The binder, a nanobody, covered a patch of strands and adjoining loops on an actinomycete protein annotated as polyketide cyclase / dehydrase and lipid transport. Proline, methionine and valine gave the patch a nonpolar character, with arginines and glutamates close by. The structures were predictions, and every binding outcome was computed from their interfaces rather than measured.

The target sequence: MERPPWVRSVSPPRRVWVQVRRLLRPGVDDYGPRNSAALRVEPEVPGMLHEWIQREEGGWLGMVTVQLVSADEQWSLTVTIPVPAHLIRRRGMTRRDRLRDERRTHG

The starting nanobody: QLQLVESGGGLVQAGGSMRLSCAASGSISNYIMGWHRQAPGKQRELVAAIWLDYAEYDDSVKGRFTISRDNTKNTVYLQMNSLKVEDTAVYYCARFRGSYSGSPNYWGQGTQVTVSS

Modelled complex:
Amino acid sequence: MERPPWVRSVSPPRRVWVQVRRLLRPGVDDYGPRNSAALRVEPEVPGMLHEWIQREEGGWLGMVTVQLVSADEQWSLTVTIPVPAHLIRRRGMTRRDRLRDERRTHG
Amino acid sequence: QLQLVESGGGLVQAGGSMRLSCAASGSISNYIMGWHRQAPGKQRELVAAIWLDYAEYDDSVKGRFTISRDNTKNTVYLQMNSLKVEDTAVYYCARFRGSYSGSPNYWGQGTQVTVSS
Repeated sequence: MERPPWVRSVSPPRRVWVQVRRLLRPGVDDYGPRNSAALRVEPEVPGMLHEWIQREEGGWLGMVTVQLVSADEQWSLTVTIPVPAHLIRRRGMTRRDRLRDERRTHG
Repeated sequence: QLQLVESGGGLVQAGGSMRLSCAASGSISNYIMGWHRQAPGKQRELVAAIWLDYAEYDDSVKGRFTISRDNTKNTVYLQMNSLKVEDTAVYYCARFRGSYSGSPNYWGQGTQVTVSS
């Protein structure tokens, strides 16, 4: 059966940045002692976008492979997770792409 | 302070092959790593980058160059095949800061690659 139009493959996978801190923001009661062996949540991480899936409301989720790393860098998880489109931005190799990326991180 | 040291450059005839290595003084496993080059009179340009097992290449080197990494040795490689005179440049290894910027934060000193006709 063909994929429906609200599931769109990205082939080859597209390089992206994912704003994981916004995606994985802790709740108000999620405070405790600092644990360097626990997961570090960076503001953005690299990812590979494999698929777009439309939400019931019409917005899009990207299925993005990311690597999540502990603060002490002793363990990591590579996972593919749904990410709202507004938390995904293109990550490229061209000079223009690099300049765009620098502006976003400085600004 | 992370240090990156390139090696493997030199003189090679067109059509030949060469392998560059970049030894890092610290972990590279969670970072985008890249090879850049700068030819005389030109701006430094990204040639290849790798994150996890995902490699990307500038169009001018696709099919000829292969980037790889060995995280246990904190080393990145650039295998260069079918070399052309226009590949002549200083080649730099770089580590990108994966959190805030698509630009490298650390650079090696560079290694000269000269391709003679």

Residues are numbered sequentially along each chain, without an antibody numbering scheme. Each mutant was built on, and compared with, the best design so far, called the parent.

## S29E + Y57L

Ser29 in the binder's CDR1 grazed target Gln67, and Tyr57 in CDR2 grazed target Met93. Replacing both appeared inconsequential for predicted binding, and the parent stayed. Glu29 remained marginal and Leu57 had no lasting contact, suggesting that neither original side chain contributed much. Binder Asn30 gained a hydrogen bond to target Ser76, and binder Tyr100 met target Trp17, without net benefit.

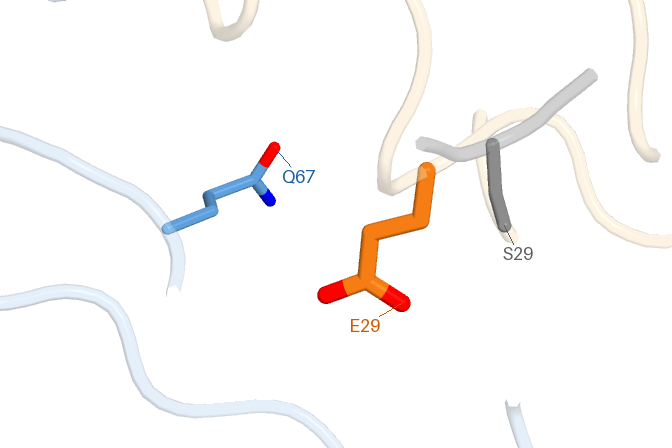
S29E beside target Gln67, with the old side chain gray, the new one orange and the target's residues blue. These views use one predicted model apiece and draw its polar contacts as dashes; the text follows the consensus of the predictions, so the two can differ.

## A49F

Ala49 in CDR2 lay just within reach of target Met93. With phenylalanine there, the binder showed a loss in predicted affinity relative to the parent. The mutant could not be placed reliably on the target; perhaps the rigid ring needed more room than the site offered.

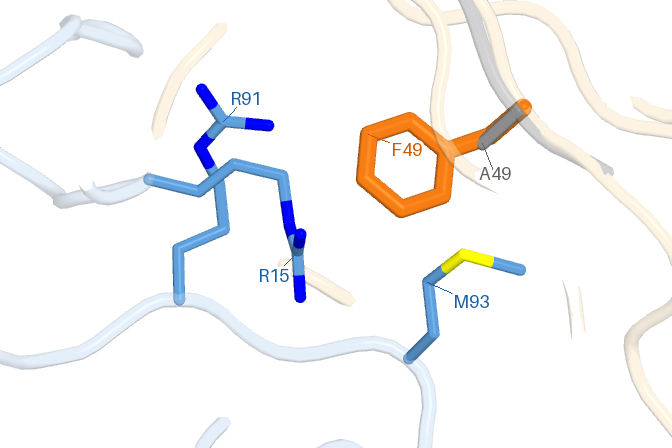
A49F, laid onto the parent's pose, with target Arg15, Arg91 and Met93.

## E56N + Y57R

In CDR2, Glu56 formed a salt bridge with target Arg15 and rested against target Met93, which Tyr57 brushed. The target was predicted to find this mutant a looser partner. Its pose was uncertain, but removing an acid and adding a base near the target's arginine plausibly spoiled the charge match.

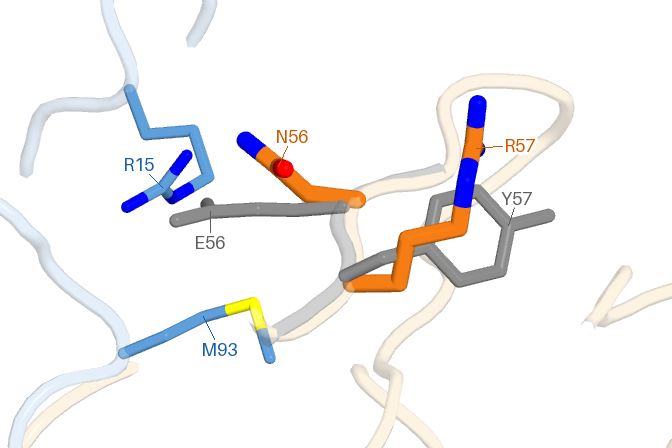
E56N + Y57R, laid onto the parent's pose, with target Arg15 and Met93.

## I32L + W51F

Ile32 in CDR1 lay against target Pro46 and Arg91, while Trp51 in CDR2 covered target Pro46, Gly47, Met48 and Val66. The pair appeared detrimental to modelled binding. No dependable pose emerged. A smaller ring may have covered that nonpolar stretch less well, though the altered branching at position 32 could also have mattered.

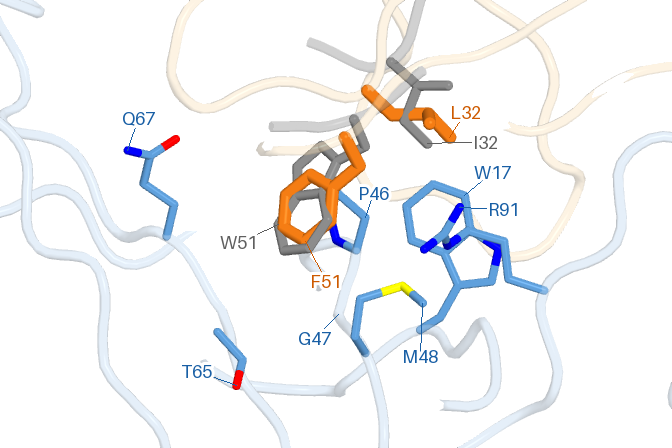
I32L + W51F among target residues including Trp17, Pro46, Gly47, Met48 and Arg91.

## G102S

Gly102 in CDR3 made glancing contact with target Trp17. After its replacement by serine, computed affinity fell below the parent's. There was no trustworthy pose to explain this, although the loop may have needed a backbone conformation that glycine adopts more easily.

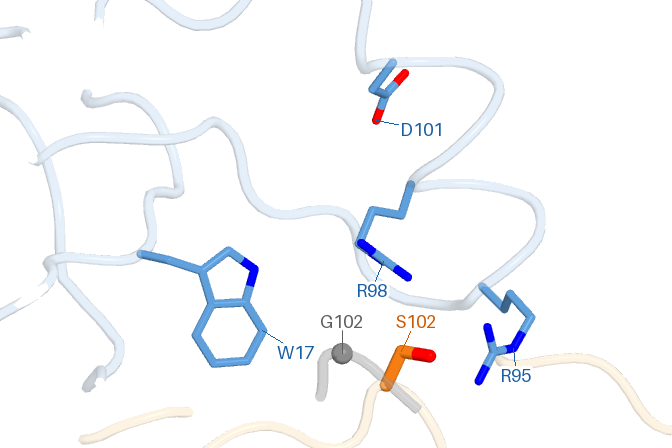
G102S with target Trp17, Arg95, Arg98 and Asp101.

## Y54W + Y100V

Tyr54 in CDR2 leaned on target Met48, whereas Tyr100 in CDR3 had no consistent partner. With both replaced, the nanobody was predicted to be a looser partner. Its placement was unresolved, so the cost of enlarging one aromatic side chain could not be separated from that of removing the other.

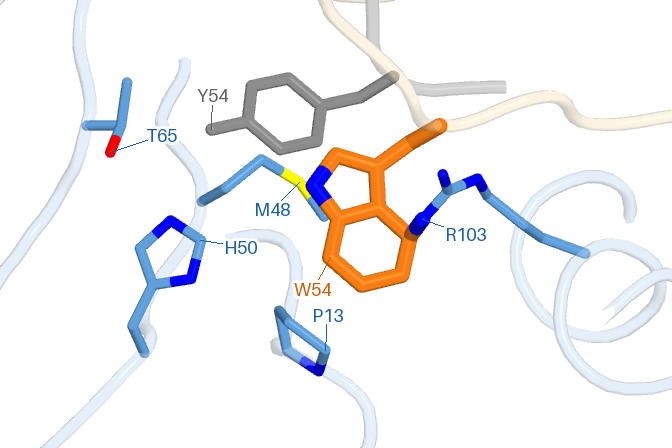
Y54W with target residues including Pro13, Met48 and His50.

## Y54L + E56D

These replacements altered two CDR2 contacts, Tyr54 on target Met48 and Glu56 on target Arg15 and Met93. Together they appeared harmful to predicted binding, and no convincing pose was found. Aspartate kept the charge but may have been too short for the salt bridge, while leucine gave up an aromatic face of the kind methionine favors.

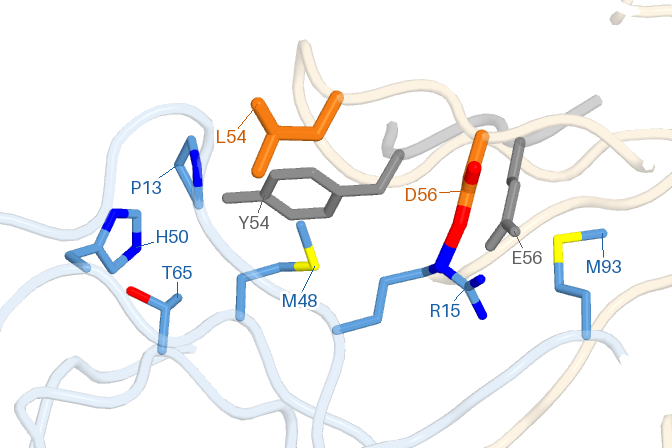
Y54L + E56D with target residues including Arg15, Met48 and Met93.

## W51F + Y54W

Binder Trp51 spanned target Pro46 through Met48 and Val66, sharing the methionine with binder Tyr54. After the double replacement, the binder lost predicted affinity. The complex was too uncertain to read, but a larger ring at 54 apparently could not compensate for a smaller one at 51.

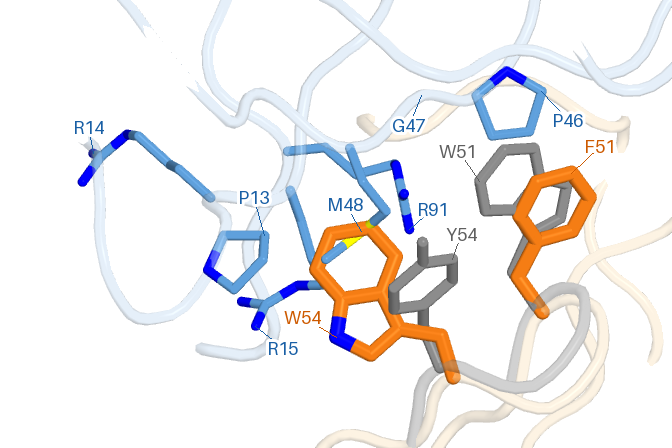
W51F + Y54W, laid onto the parent's pose, with target residues including Pro13, Pro46, Gly47 and Met48.

## G98F + S99W

In CDR3, Gly98 skimmed target Trp17 and Glu44 through Pro46, and Ser99 skimmed target Glu42 and Glu44. With two aromatics installed, the target was expected to hold the binder more loosely. The mutant found no well-defined position, possibly because the rings crowded a close approach to a partly acidic surface.

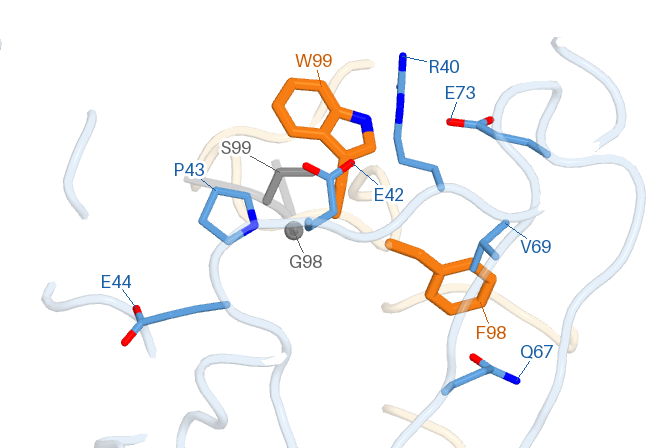
G98F + S99W with target residues including Arg40, Glu42, Pro43 and Glu44.

## A55P

Ala55 sat between Tyr54 and Glu56 in CDR2, with no persistent target contact of its own. A55P appeared beneficial to predicted binding, and this mutant became the parent. The proline only brushed target Arg15, but neighboring Glu56 gained a hydrogen bond to the backbone of target Met93. Proline restricts backbone rotation, so it probably helped by holding its neighbors in a useful arrangement.

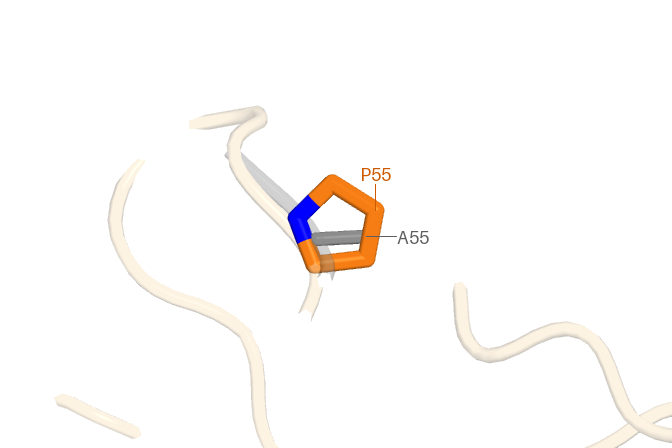
A55P, with no target residue close enough to be drawn.

## N30G + Y54W

In this parent, Asn30 in CDR1 hydrogen-bonded to target Gln67 and touched target Val69, while binder Tyr54 rested on target Met48. The mutant showed a gain in computed affinity, and both replacements were carried forward.

The pose shifted. Gly30 bonded to target Gln67 through its backbone, and Trp54 reached target Pro13 as well as Met48. In CDR3, Tyr100 settled against target Arg91 and Gly92, and Ser101 against target Asp101. Glycine may have allowed a closer approach that suited the broader ring. Neither replacement was isolated, however, and Y54W had featured in two earlier losses, so any benefit from it may have depended on context.

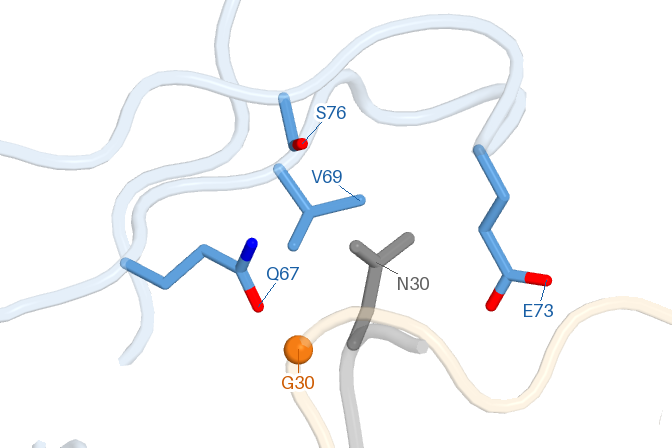
N30G with target Gln67, Val69, Glu73 and Ser76.

## A49M

Binder Ala49 still only grazed target Met93. With methionine there, the nanobody was predicted to be a far looser partner. Met49 did pack against target Met93, while binder Ser101 lost target Asp101, changes that hardly explained so large a drop. Taken with A49F, the result suggested that this position tolerated bulk poorly.

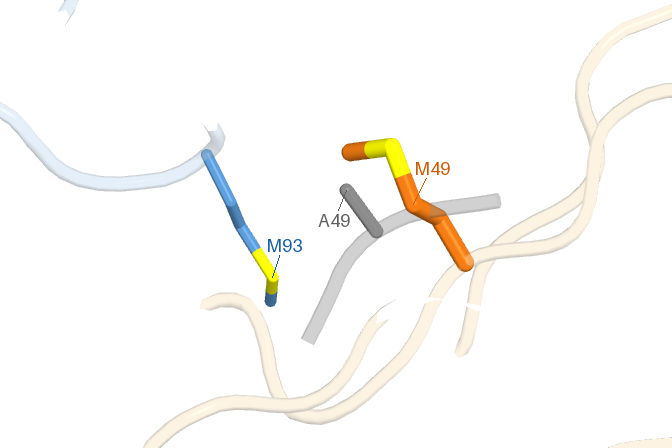
A49M beside target Met93.

## R95D

Arg95, at the base of CDR3, formed a salt bridge with target Glu73. Reversing its charge appeared inconsequential for modelled binding, and the parent was retained. The bridge vanished and the pose moved, taking binder Tyr100 off target Arg91 and Gly92. New contacts may have compensated: binder Asp59 paired with target Arg96, and framework Leu46 met target Thr94.

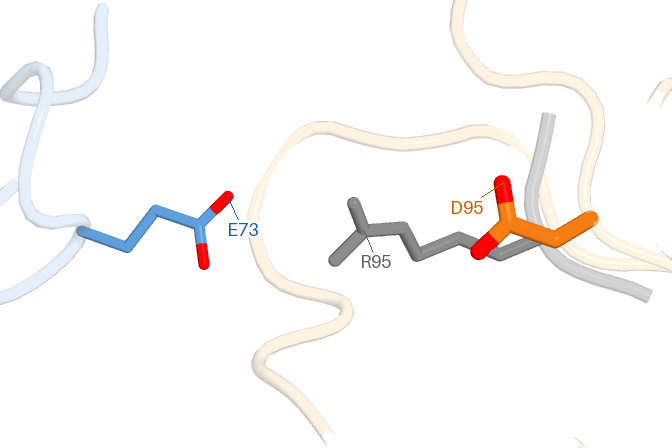
R95D beside target Glu73.

## S29R + D53E

Binder Ser29 lightly touched target Gln67 and Val69, and Asp53 in CDR2 had no stable contact. After both replacements, predicted affinity was about level with the parent's, and neither was kept. Arg29 reached target Ser76, Glu53 remained unengaged, and binder Ser101 lost its packing against target Glu102. The gain and loss may have cancelled.

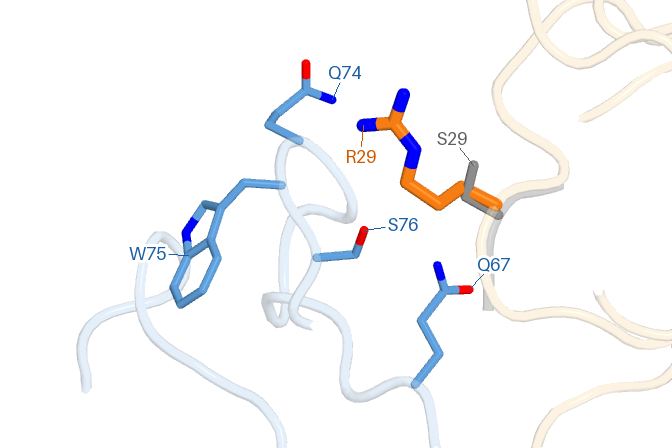
S29R with target Gln67, Gln74, Trp75 and Ser76.

## S29R + P104G

Binder Ser29, at the fringe of target Gln67 and Val69, was now replaced alongside Pro104, a CDR3 residue with no regular target contact. The target was predicted to find this mutant a tighter partner, and it became the parent.

Arg29 again lay against target Ser76, while Gly104 stayed unengaged. The contacts did not explain the gain: binder Tyr100 and Ser101 lost some packing, and like charges drew close, binder Glu56 to target Asp97 and binder Arg97 to target Arg40. Since S29R + D53E had been neutral, added freedom in CDR3 was a plausible cause, though P104G was never tested alone.

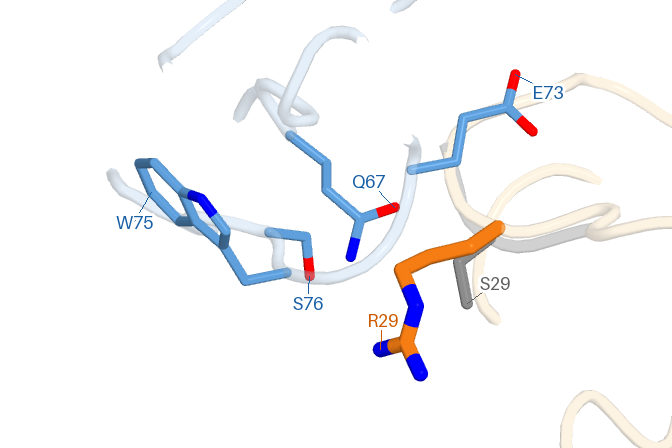
S29R with target Gln67, Glu73, Trp75 and Ser76.

## S27P + S99Y

Ser27 in CDR1 sat against target Glu73, and Ser99 in CDR3 brushed target Trp17. The pair appeared detrimental to predicted binding. Yet Pro27 kept its contact, Tyr99 packed against target Trp17 and Thr105, and binder Arg95 gained a salt bridge to target Glu73. These contacts did not account for the loss, which might have reflected strain in either loop.

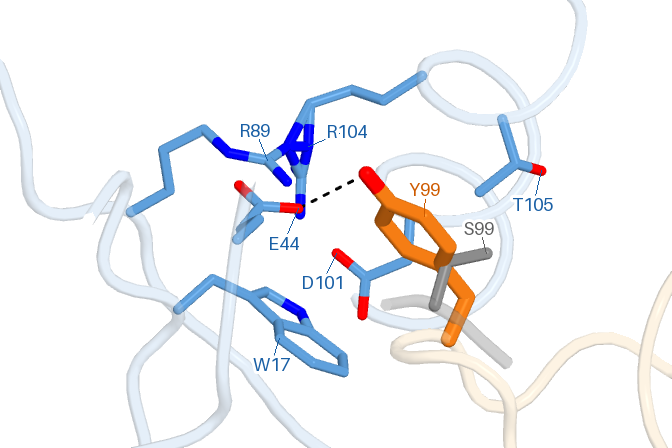
S99Y with target residues including Trp17, Glu44 and Thr105.

## R29H + W51T

Binder Arg29 touched target Ser76, and binder Trp51 still covered target Pro46, Gly47, Met48 and Val66. The mutant showed a large loss in computed affinity and had no reliable pose. Threonine offers little of tryptophan's broad surface, making W51T the likelier cause, although histidine at 29 may have contributed.

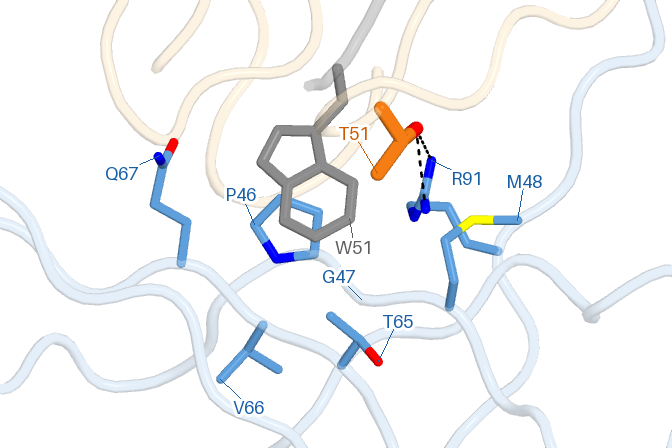
W51T with target residues including Pro46, Gly47, Met48 and Val66.

## I32L + R97Q

Binder Ile32 nestled against target Trp17, Pro46 and Arg91. Arg97 in CDR3 formed a salt bridge with target Glu42, close to the like charge of target Arg40. Replacing both made the nanobody a looser partner in the prediction.

Leu32 kept the same neighbors, and Gln97 hydrogen-bonded to the backbone of target Glu44. Binder Tyr31 switched its hydrogen bond from target Glu73 to Glu42. The lost salt bridge may have outweighed the relief from repulsion, but both mutants containing I32L had lost ground, so leucine's shape was also suspect.

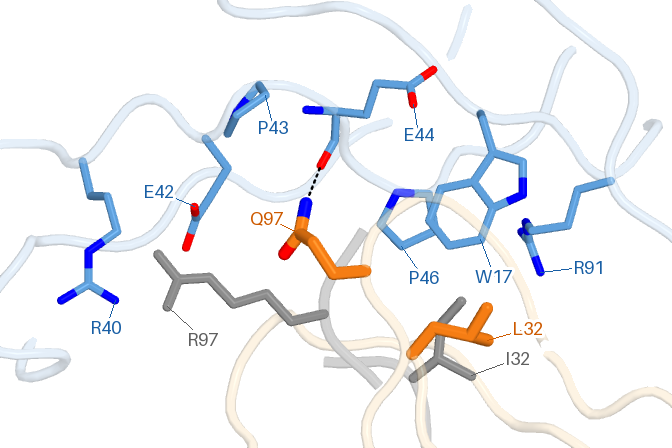
I32L + R97Q with target residues including Trp17, Arg40, Glu42, Glu44 and Pro46.

## W51V + W54M

The two CDR2 tryptophans shared target Met48, with Trp51 also covering target Pro46, Gly47 and Val66, and Trp54 reaching target Pro13. Replacing both appeared severely detrimental to predicted binding. No credible pose remained. Valine and methionine are both nonpolar, which suggested that the patch needed the size and flatness of a ring as well as hydrophobicity.

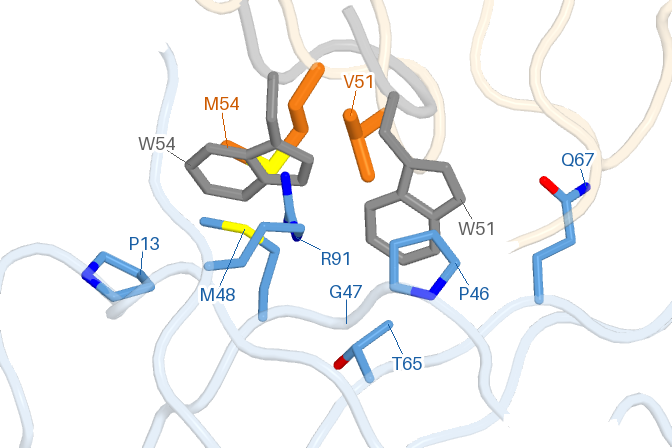
W51V + W54M with target residues including Pro13, Pro46, Gly47 and Met48.

## The resulting design and the target's preferences

The best design came from the S29R + P104G mutant and carried S29R + N30G + Y54W + A55P + P104G in all. Its predicted binding was far better than the starting nanobody's, with moderate confidence in the modelled interface.

Its sequence: QLQLVESGGGLVQAGGSMRLSCAASGSIRGYIMGWHRQAPGKQRELVAAIWLDWPEYDDSVKGRFTISRDNTKNTVYLQMNSLKVEDTAVYYCARFRGSYSGSGNYWGQGTQVTVSS

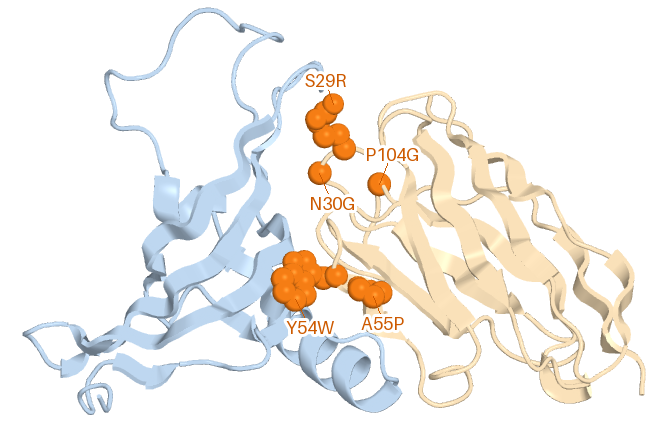
The whole final complex, with the target pale blue, the binder pale orange and the side chains that differ from the start as orange spheres.

The predictions favored an aromatic CDR2 over the target's nonpolar strands. Binder Trp51 covered target Pro46 through Met48 and Val66, and every mutant lacking it fared worse, although each carried a second replacement. Trp54, which arrived with Gly30, extended that cover to target Pro13. Proline at binder position 55 was the only replacement to help on its own, and beside it a glutamate suited target Arg15 and the backbone of target Met93.

Around this core, the favored CDR1 had Gly30 bonding through its backbone to target Gln67, Tyr31 hydrogen-bonding to target Arg40 and Glu73, and the branched Ile32 against target Trp17, Pro46 and Arg91. CDR3 offered the positive Arg97 to target Glu42, the Tyr100 ring to target Gly92 and Met93, and the small, polar Ser101 to target Glu102.

On the binder, the predictions argued against bulk at 49 and serine in place of Gly102. Less directly, through paired replacements, they disfavored aromatics at 98 and 99, smaller side chains at 51, and shortening or neutralizing Glu56. Added packing alone did not ensure better predicted binding, and the favored design kept small residues where its loops appeared to need room.